# Reshaping a nanobody against a Bradyrhizobium response regulator

The surface covered by this nanobody lay on a Bradyrhizobium response regulator, where a beta strand ran beside a helix. The strand offered small side chains and an accessible stretch of backbone, while the helix presented a pair of valines among polar neighbours. Nothing here was measured: every structure and outcome came from computational prediction.

Target sequence: MLRKRIGQSRRGRRRILIVDDHPLMRRGLAALISAEPDLIVCAEAATLQDGLVAIAVTQPDLVIADLSLIHGDGLELVREVRSRHRDLRILALSMHDSPLYVRRAFAAGADGYLAKHLMTETLLPAIRSVLRGETYGTPED

Starting nanobody: QLQLVESGGGLVQAGGSMRLSCAASRNIGVNHVGWHRQAPGKQRELVAKISSGGTDYADSVKGRFTISRDNTKNTVYLQMNSLKVEDTAVYYCAAFDEFTLMVYWGQGTQVTVSS

The two are predicted to dock like this:
Amino acid sequence: MLRKRIGQSRRGRRRILIVDDHPLMRRGLAALISAEPDLIVCAEAATLQDGLVAIAVTQPDLVIADLSLIHGDGLELVREVRSRHRDLRILALSMHDSPLYVRRAFAAGADGYLAKHLMTETLLPAIRSVLRGETYGTPED
Amino acid sequence: QLQLVESGGGLVQAGGSMRLSCAASRNIGVNHVGWHRQAPGKQRELVAKISSGGTDYADSVKGRFTISRDNTKNTVYLQMNSLKVEDTAVYYCAAFDEFTLMVYWGQGTQVTVSS
Repeated sequence: MLRKRIGQSRRGRRRILIVDDHPLMRRGLAALISAEPDLIVCAEAATLQDGLVAIAVTQPDLVIADLSLIHGDGLELVREVRSRHRDLRILALSMHDSPLYVRRAFAAGADGYLAKHLMTETLLPAIRSVLRGETYGTPED
Repeated sequence: QLQLVESGGGLVQAGGSMRLSCAASRNIGVNHVGWHRQAPGKQRELVAKISSGGTDYADSVKGRFTISRDNTKNTVYLQMNSLKVEDTAVYYCAAFDEFTLMVYWGQGTQVTVSS
């Protein structure tokens, strides 16, 4: 029997793809998201390439994009996703919180930016803000 | 962990035909499976995919390639007809695993089309 979660969403649940090459980080993000009745993790990926495939397969509403991907692909992931998917929401996740990295992420096409050390308290508000069409984590916020 | 093994590649003359197979270590059903290829010096590209919603093909192979599956053998096929030199590439199968929510790849099989 085909699982409802693949290629489908529950009524009202927003679909999140996590792209991060650290397995414990992905598990932590997935646990936080899955505890929420209005959110679901539809796919996980550890690389840019697998992230792009997962987007095509699962059609997420939002991608959490780790800028510290192995192989140096973090900003390239944001650029590739934006170039292929105009309406897909992108929340960048980074170890850095300097204004330069923030501006680079938004220039690449991110809709939000979140420092990893703040994620336990701020991840869900950031996801919901970005899903509403708001920008999260700019210097003007 | 889902394991995928491609076979059926080799050398073929332009205009010829070849069938690739992707055997899965467990039942993949009608889940999402795709064939990708990577030509020398190029990025890996989707060639064909099959899911519960049907099949889809890259424009460069429409009308020449057909993806199909045999669930009794846990195998997905790519029938390649009217082969061109530009079809030369390593061909990989990829499948989305509903249990892990991740994509898995085979090791690839070389297809070489000579003129």

In the starting model, CDR3 covered the strand. Binder Leu101 rested on target Val41, Cys42 and Ala43 and made a backbone-to-backbone hydrogen bond with Glu44, while binder Met102 lay across target Glu44 and Ala45. Binder Phe96 bridged strand and helix, touching target Ala43, Val57 and Thr58.

Along the helix, binder His32 met target Val57, and binder Val103 met target Val53. The nanobody framework contributed too. Its Arg44 leaned on target Gln49 and hydrogen-bonded to it, and its Trp105 covered target Gln49 and Val53 and hydrogen-bonded to Asp50.

A script chose the swaps, making each variant from the incumbent, the best design up to that point.

## 1. E98Q+L101V

The CDR3 pair E98Q+L101V was strongly disfavored by the calculation. Binder Glu98 had no steady partner, whereas Leu101 had gripped the target strand, and the variant could not be placed with confidence. A shorter, beta-branched valine may have covered the strand poorly, but either swap could have been responsible.

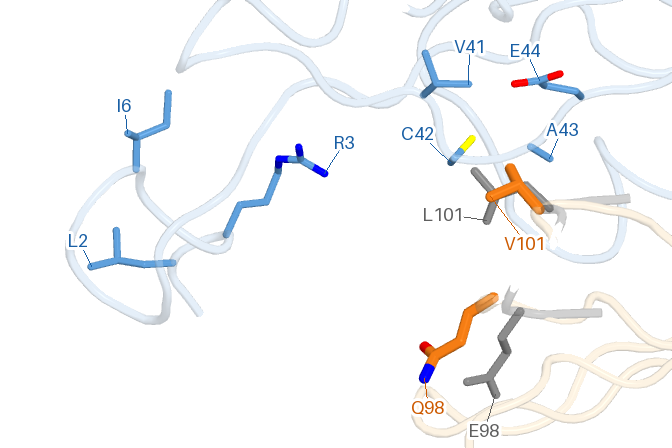
L101V and E98Q, with old side chains in gray, new ones in orange, and target residues, including Val41 through Glu44, in blue. Only one of the repeated predictions is pictured each time, with dashes for its possible hydrogen bonds; a bond that most other predictions lack is treated as absent in the text.

## 2. H32Y

With H32Y in CDR1, predicted affinity was essentially unchanged, and the starting design remained the incumbent. Tyrosine lay against target Val57 just as histidine had, so the larger ring and its hydroxyl found no new partner.

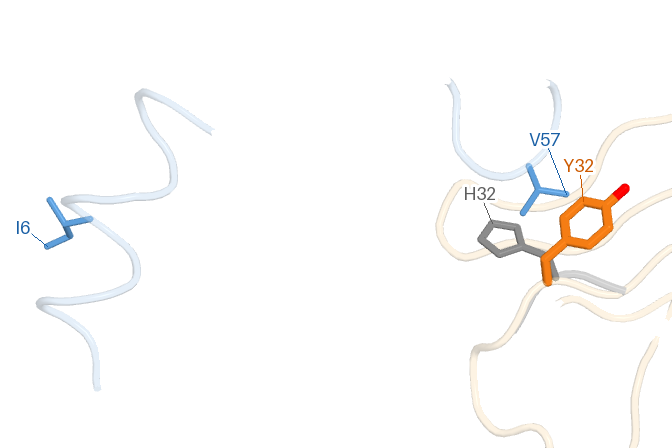
H32Y beside target Ile6 and Val57.

## 3. M102L

The CDR3 variant M102L was predicted to bind much more weakly. Leucine still touched target Glu44 but no longer reached Ala45, and binder Arg44 lost its hydrogen bond to target Gln49. Methionine's long, flexible chain probably followed the strand in a way that branched leucine could not, despite their similar hydrophobicity.

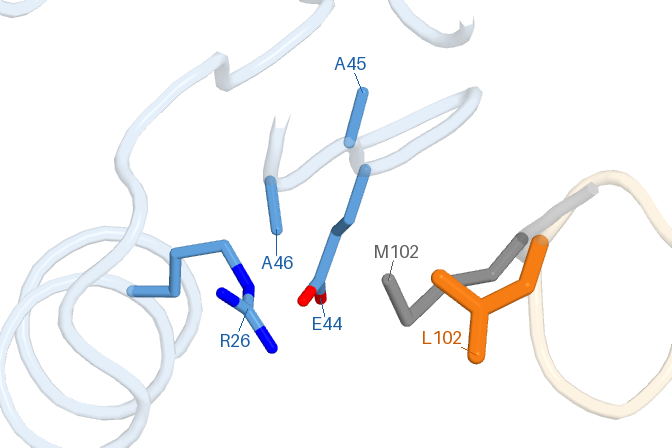
M102L with target Arg26, Glu44, Ala45 and Ala46.

## 4. N31Y

N31Y, in CDR1, was predicted to be severely damaging. Binder Asn31 had made no lasting target contact, yet tyrosine left the complex without a reliable arrangement. The contacts did not explain this.

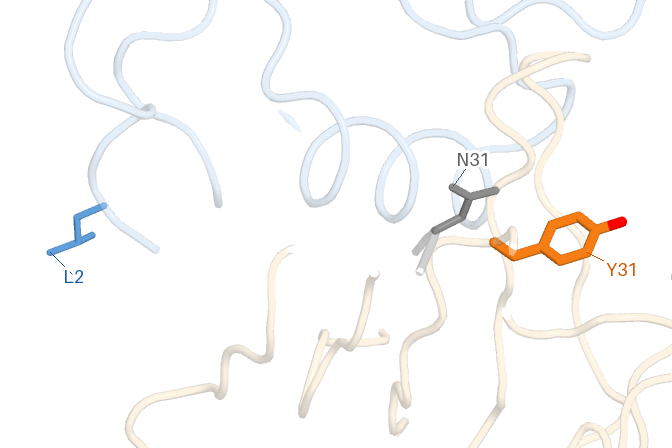
N31Y shown with target Leu2.

## 5. E98Y+L101F

The modelled interface deteriorated sharply with E98Y+L101F. Aromatic rings replaced both the non-contacting Glu98 and the strand-binding Leu101 of CDR3, and no convincing docking remained. Phenylalanine may have been too bulky for the patch at target Val41, Cys42 and Ala43, although the second swap again clouded the blame.

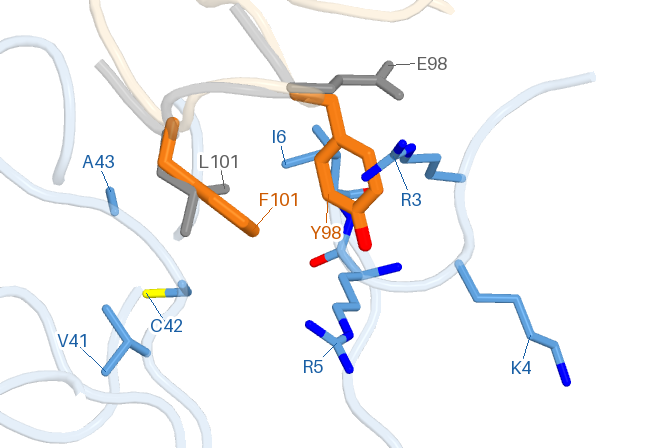
L101F and E98Y laid onto the earlier design's pose, near target residues including Val41, Cys42 and Ala43.

## 6. E98T+M102L

Predicted affinity was far lower for E98T+M102L. CDR3 gave up the methionine that had covered target Glu44 and Ala45, and the binder's placement became uncertain. M102L had been very costly alone, so little could be inferred about threonine at binder position 98.

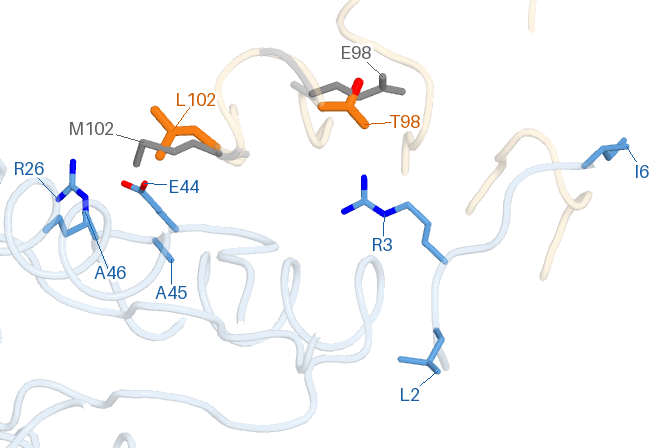
M102L and E98T with target residues including Arg3, Glu44 and Ala45.

## 7. M102V

The calculation also heavily disfavored M102V. Like leucine, valine at this CDR3 position kept target Glu44 and lost Ala45, and the hydrogen bond from binder Arg44 to target Gln49 disappeared. The repeated pattern suggested that methionine's reach helped seat the whole nanobody, framework included.

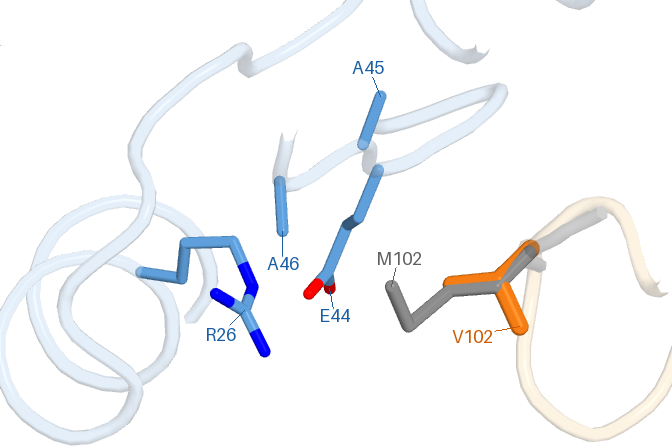
M102V with target Arg26, Glu44, Ala45 and Ala46.

## 8. H32Y+E98M

The H32Y+E98M variant was predicted to bind more weakly. Binder Tyr32 preserved the contact with target Val57, and Met98, like the glutamate before it, held no steady contact. Since H32Y alone had been neutral, the CDR3 swap was the likely cause. Glutamate may have mattered through its charge or its influence on loop shape.

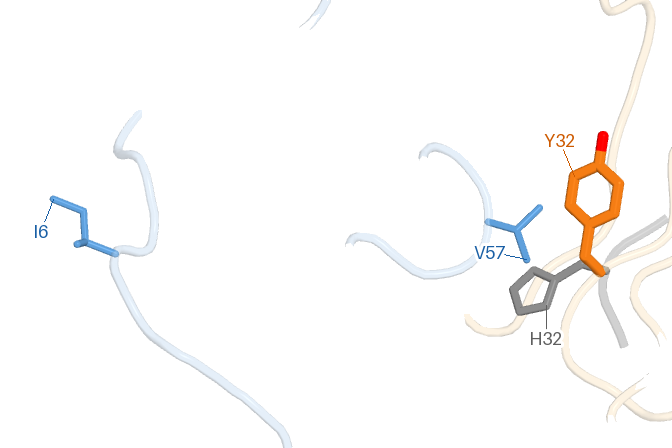
The H32Y swap of this pair, with target Ile6 and Val57.

## 9. S52Y+E98V

S52Y+E98V, spanning CDR2 and CDR3, lowered predicted affinity greatly. Neither original residue had consistently touched the target, so contacts could not account for the lack of a dependable binding mode. Removing binder Glu98 again accompanied a setback, though the bulky tyrosine might have contributed.

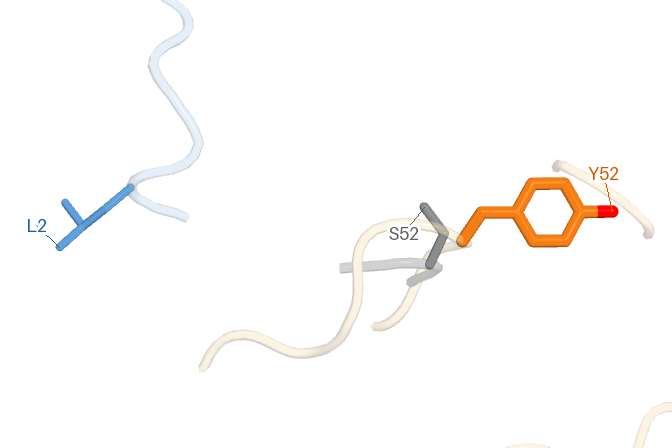
S52Y shown with target Leu2.

## 10. H32Y+F96M

Combining H32Y+F96M was predicted to be highly damaging, leaving the starting design still the incumbent. Both binder positions had touched target Val57, and the variant had no well-defined placement. With H32Y tolerated alone, suspicion fell on F96M: flexible methionine may have been a poor substitute for a rigid ring between target Ala43 and the helix.

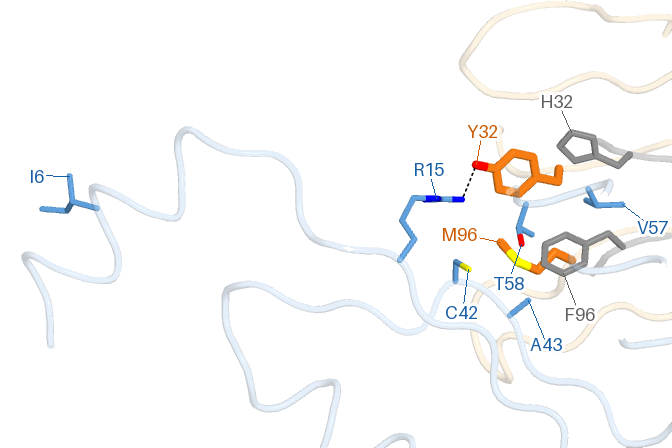
F96M and H32Y with target residues including Ala43, Val57 and Thr58.

## 11. I28T+G53D

I28T+G53D was favored by the calculation and became the incumbent. Neither the CDR1 nor the CDR2 position made steady target contact before or after, but binder Val103 gained a contact with target Ala54. The new aspartate lay in the vicinity of target Arg3 and Lys4, so longer-range charge attraction was plausible. Its effect could not be separated from the threonine's.

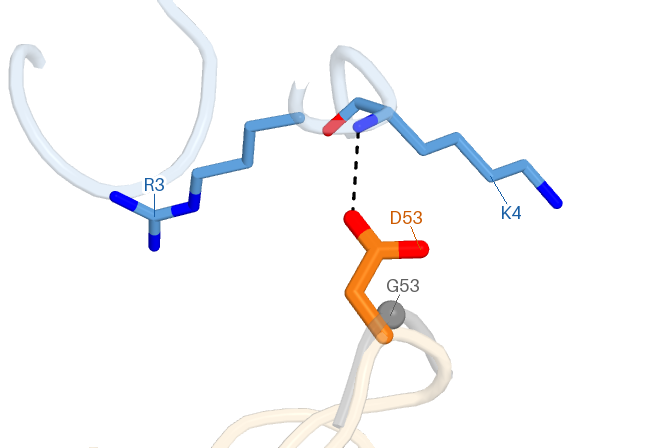
G53D with target Arg3 and Lys4.

## 12. S51N+F96I

S51N+F96I was predicted to be tolerated, about level with the new incumbent, and was not kept. In CDR3, Ile96 retained phenylalanine's partners and added target Ala54. In CDR2, the formerly unengaged position 51 now hydrogen-bonded to the backbone of target Val57. Binder Lys49 also bonded to the backbone of target Ala56, and binder Met102 reached target Arg26.

Against that, binder Val103 left target Val53 and Ala54, and binder Arg44 stopped packing against target Gln49. The gains and losses apparently cancelled.

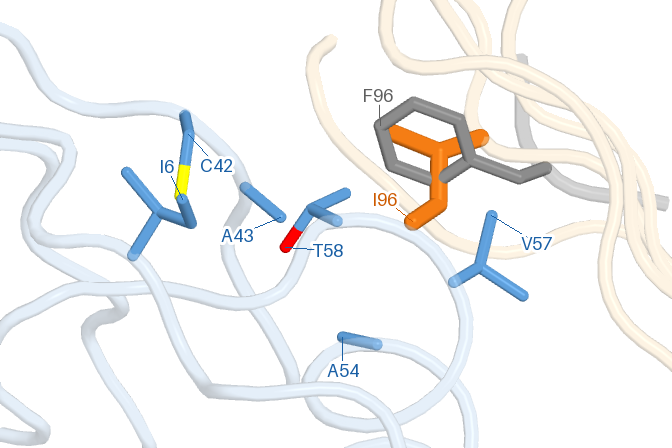
F96I among target residues including Ala43, Ala54, Val57 and Thr58.

## 13. S52D+F99L

Predicted affinity rose with S52D+F99L, and both swaps were carried forward. Neither binder position, 52 in CDR2 or 99 in CDR3, engaged the target steadily in either form. Another aspartate near target Lys4 fitted the electrostatic interpretation, but the smaller leucine could equally have helped CDR3 settle.

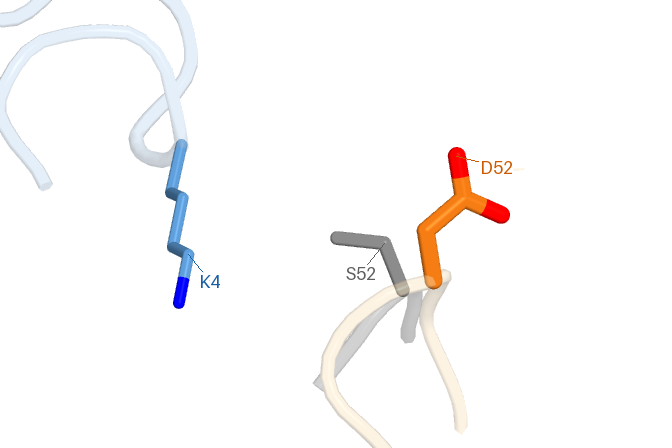
S52D shown with target Lys4.

## 14. M102N+V103Y

With M102N+V103Y, the modelled interface deteriorated badly. In the incumbent's CDR3, Met102 had lain on target Glu44 and Ala45, and Val103 on target Asp50 and Val53. The variant found no trustworthy orientation. Short, polar asparagine probably lacked methionine's reach, and tyrosine may have crowded the helix, but neither was tested alone.

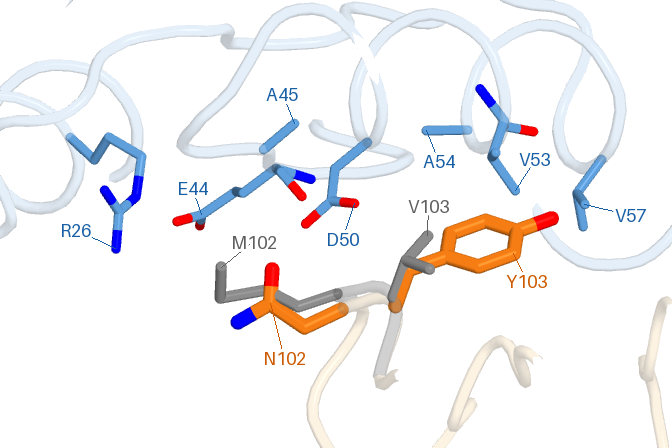
M102N and V103Y laid onto the earlier design's pose, with target residues including Glu44, Ala45, Asp50 and Val53.

## 15. H32Y

Made on the updated incumbent, the H32Y variant was predicted to bind more tightly and took its place. The CDR1 ring again touched only target Val57, so the contacts did not reveal why a once neutral swap now helped. The intervening loop changes may have subtly altered how it sat.

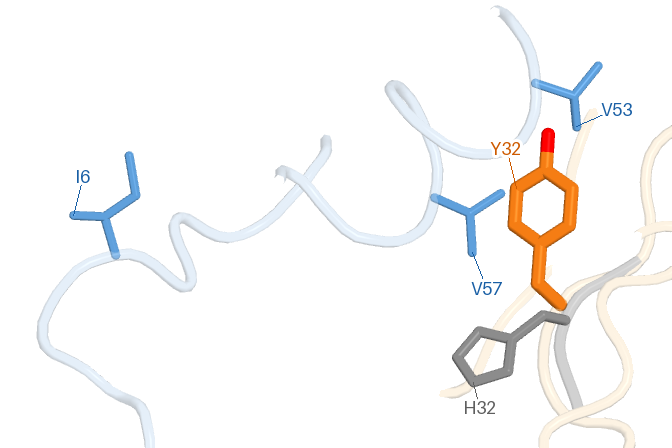
H32Y with target Ile6, Val53 and Val57.

## 16. Y32F+F96N

Y32F+F96N was strongly disfavored by the calculation and was discarded. Both binder residues had bordered target Val57, and the complex could no longer be modelled confidently. Putting a small amide at the hydrophobic CDR3 bridge seemed more disruptive than removing a hydroxyl in CDR1, although the swaps were not separated.

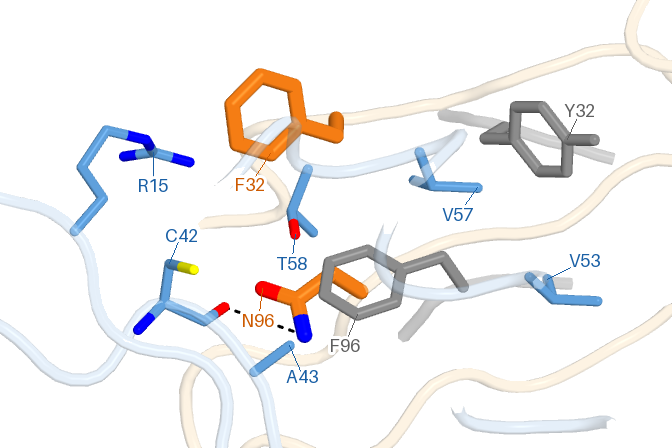
F96N and Y32F with target residues including Ala43, Val53, Val57 and Thr58.

## The resulting design and what the target wants

The best design was variant 15, carrying I28T+H32Y+S52D+G53D+F99L. Its interface was modelled with confidence, and its predicted affinity was far higher than at the start.

Final nanobody: QLQLVESGGGLVQAGGSMRLSCAASRNTGVNYVGWHRQAPGKQRELVAKISDDGTDYADSVKGRFTISRDNTKNTVYLQMNSLKVEDTAVYYCAAFDELTLMVYWGQGTQVTVSS

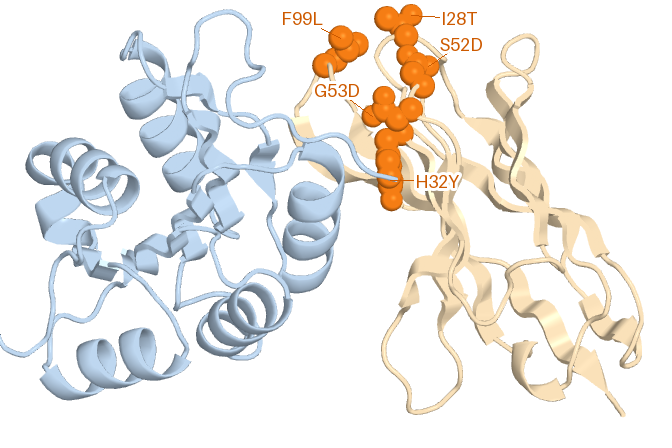
The whole final complex, with the target pale blue, the binder pale orange and the side chains that differ from the start as orange spheres.

The predictions favored preserving the binder's core. On the target strand, that meant Leu101, with its backbone hydrogen bond, and a long, unbranched Met102. On the helix, it meant a compact Val103 and the framework's Arg44 and Trp105, which combined packing with hydrogen bonds. Between strand and helix, binder position 96 suited a firm hydrophobic side chain: phenylalanine, or isoleucine when accompanied by S51N.

Predicted gains came at the binder's margins, from paired swaps that included acidic CDR2 residues, and then from Tyr32 against target Val57. The calculations argued against shortening Met102, replacing Glu98 or putting tyrosine at binder position 31. On the weaker evidence of combined swaps, they also disfavored resizing Leu101, enlarging Val103, and placing methionine or asparagine at position 96.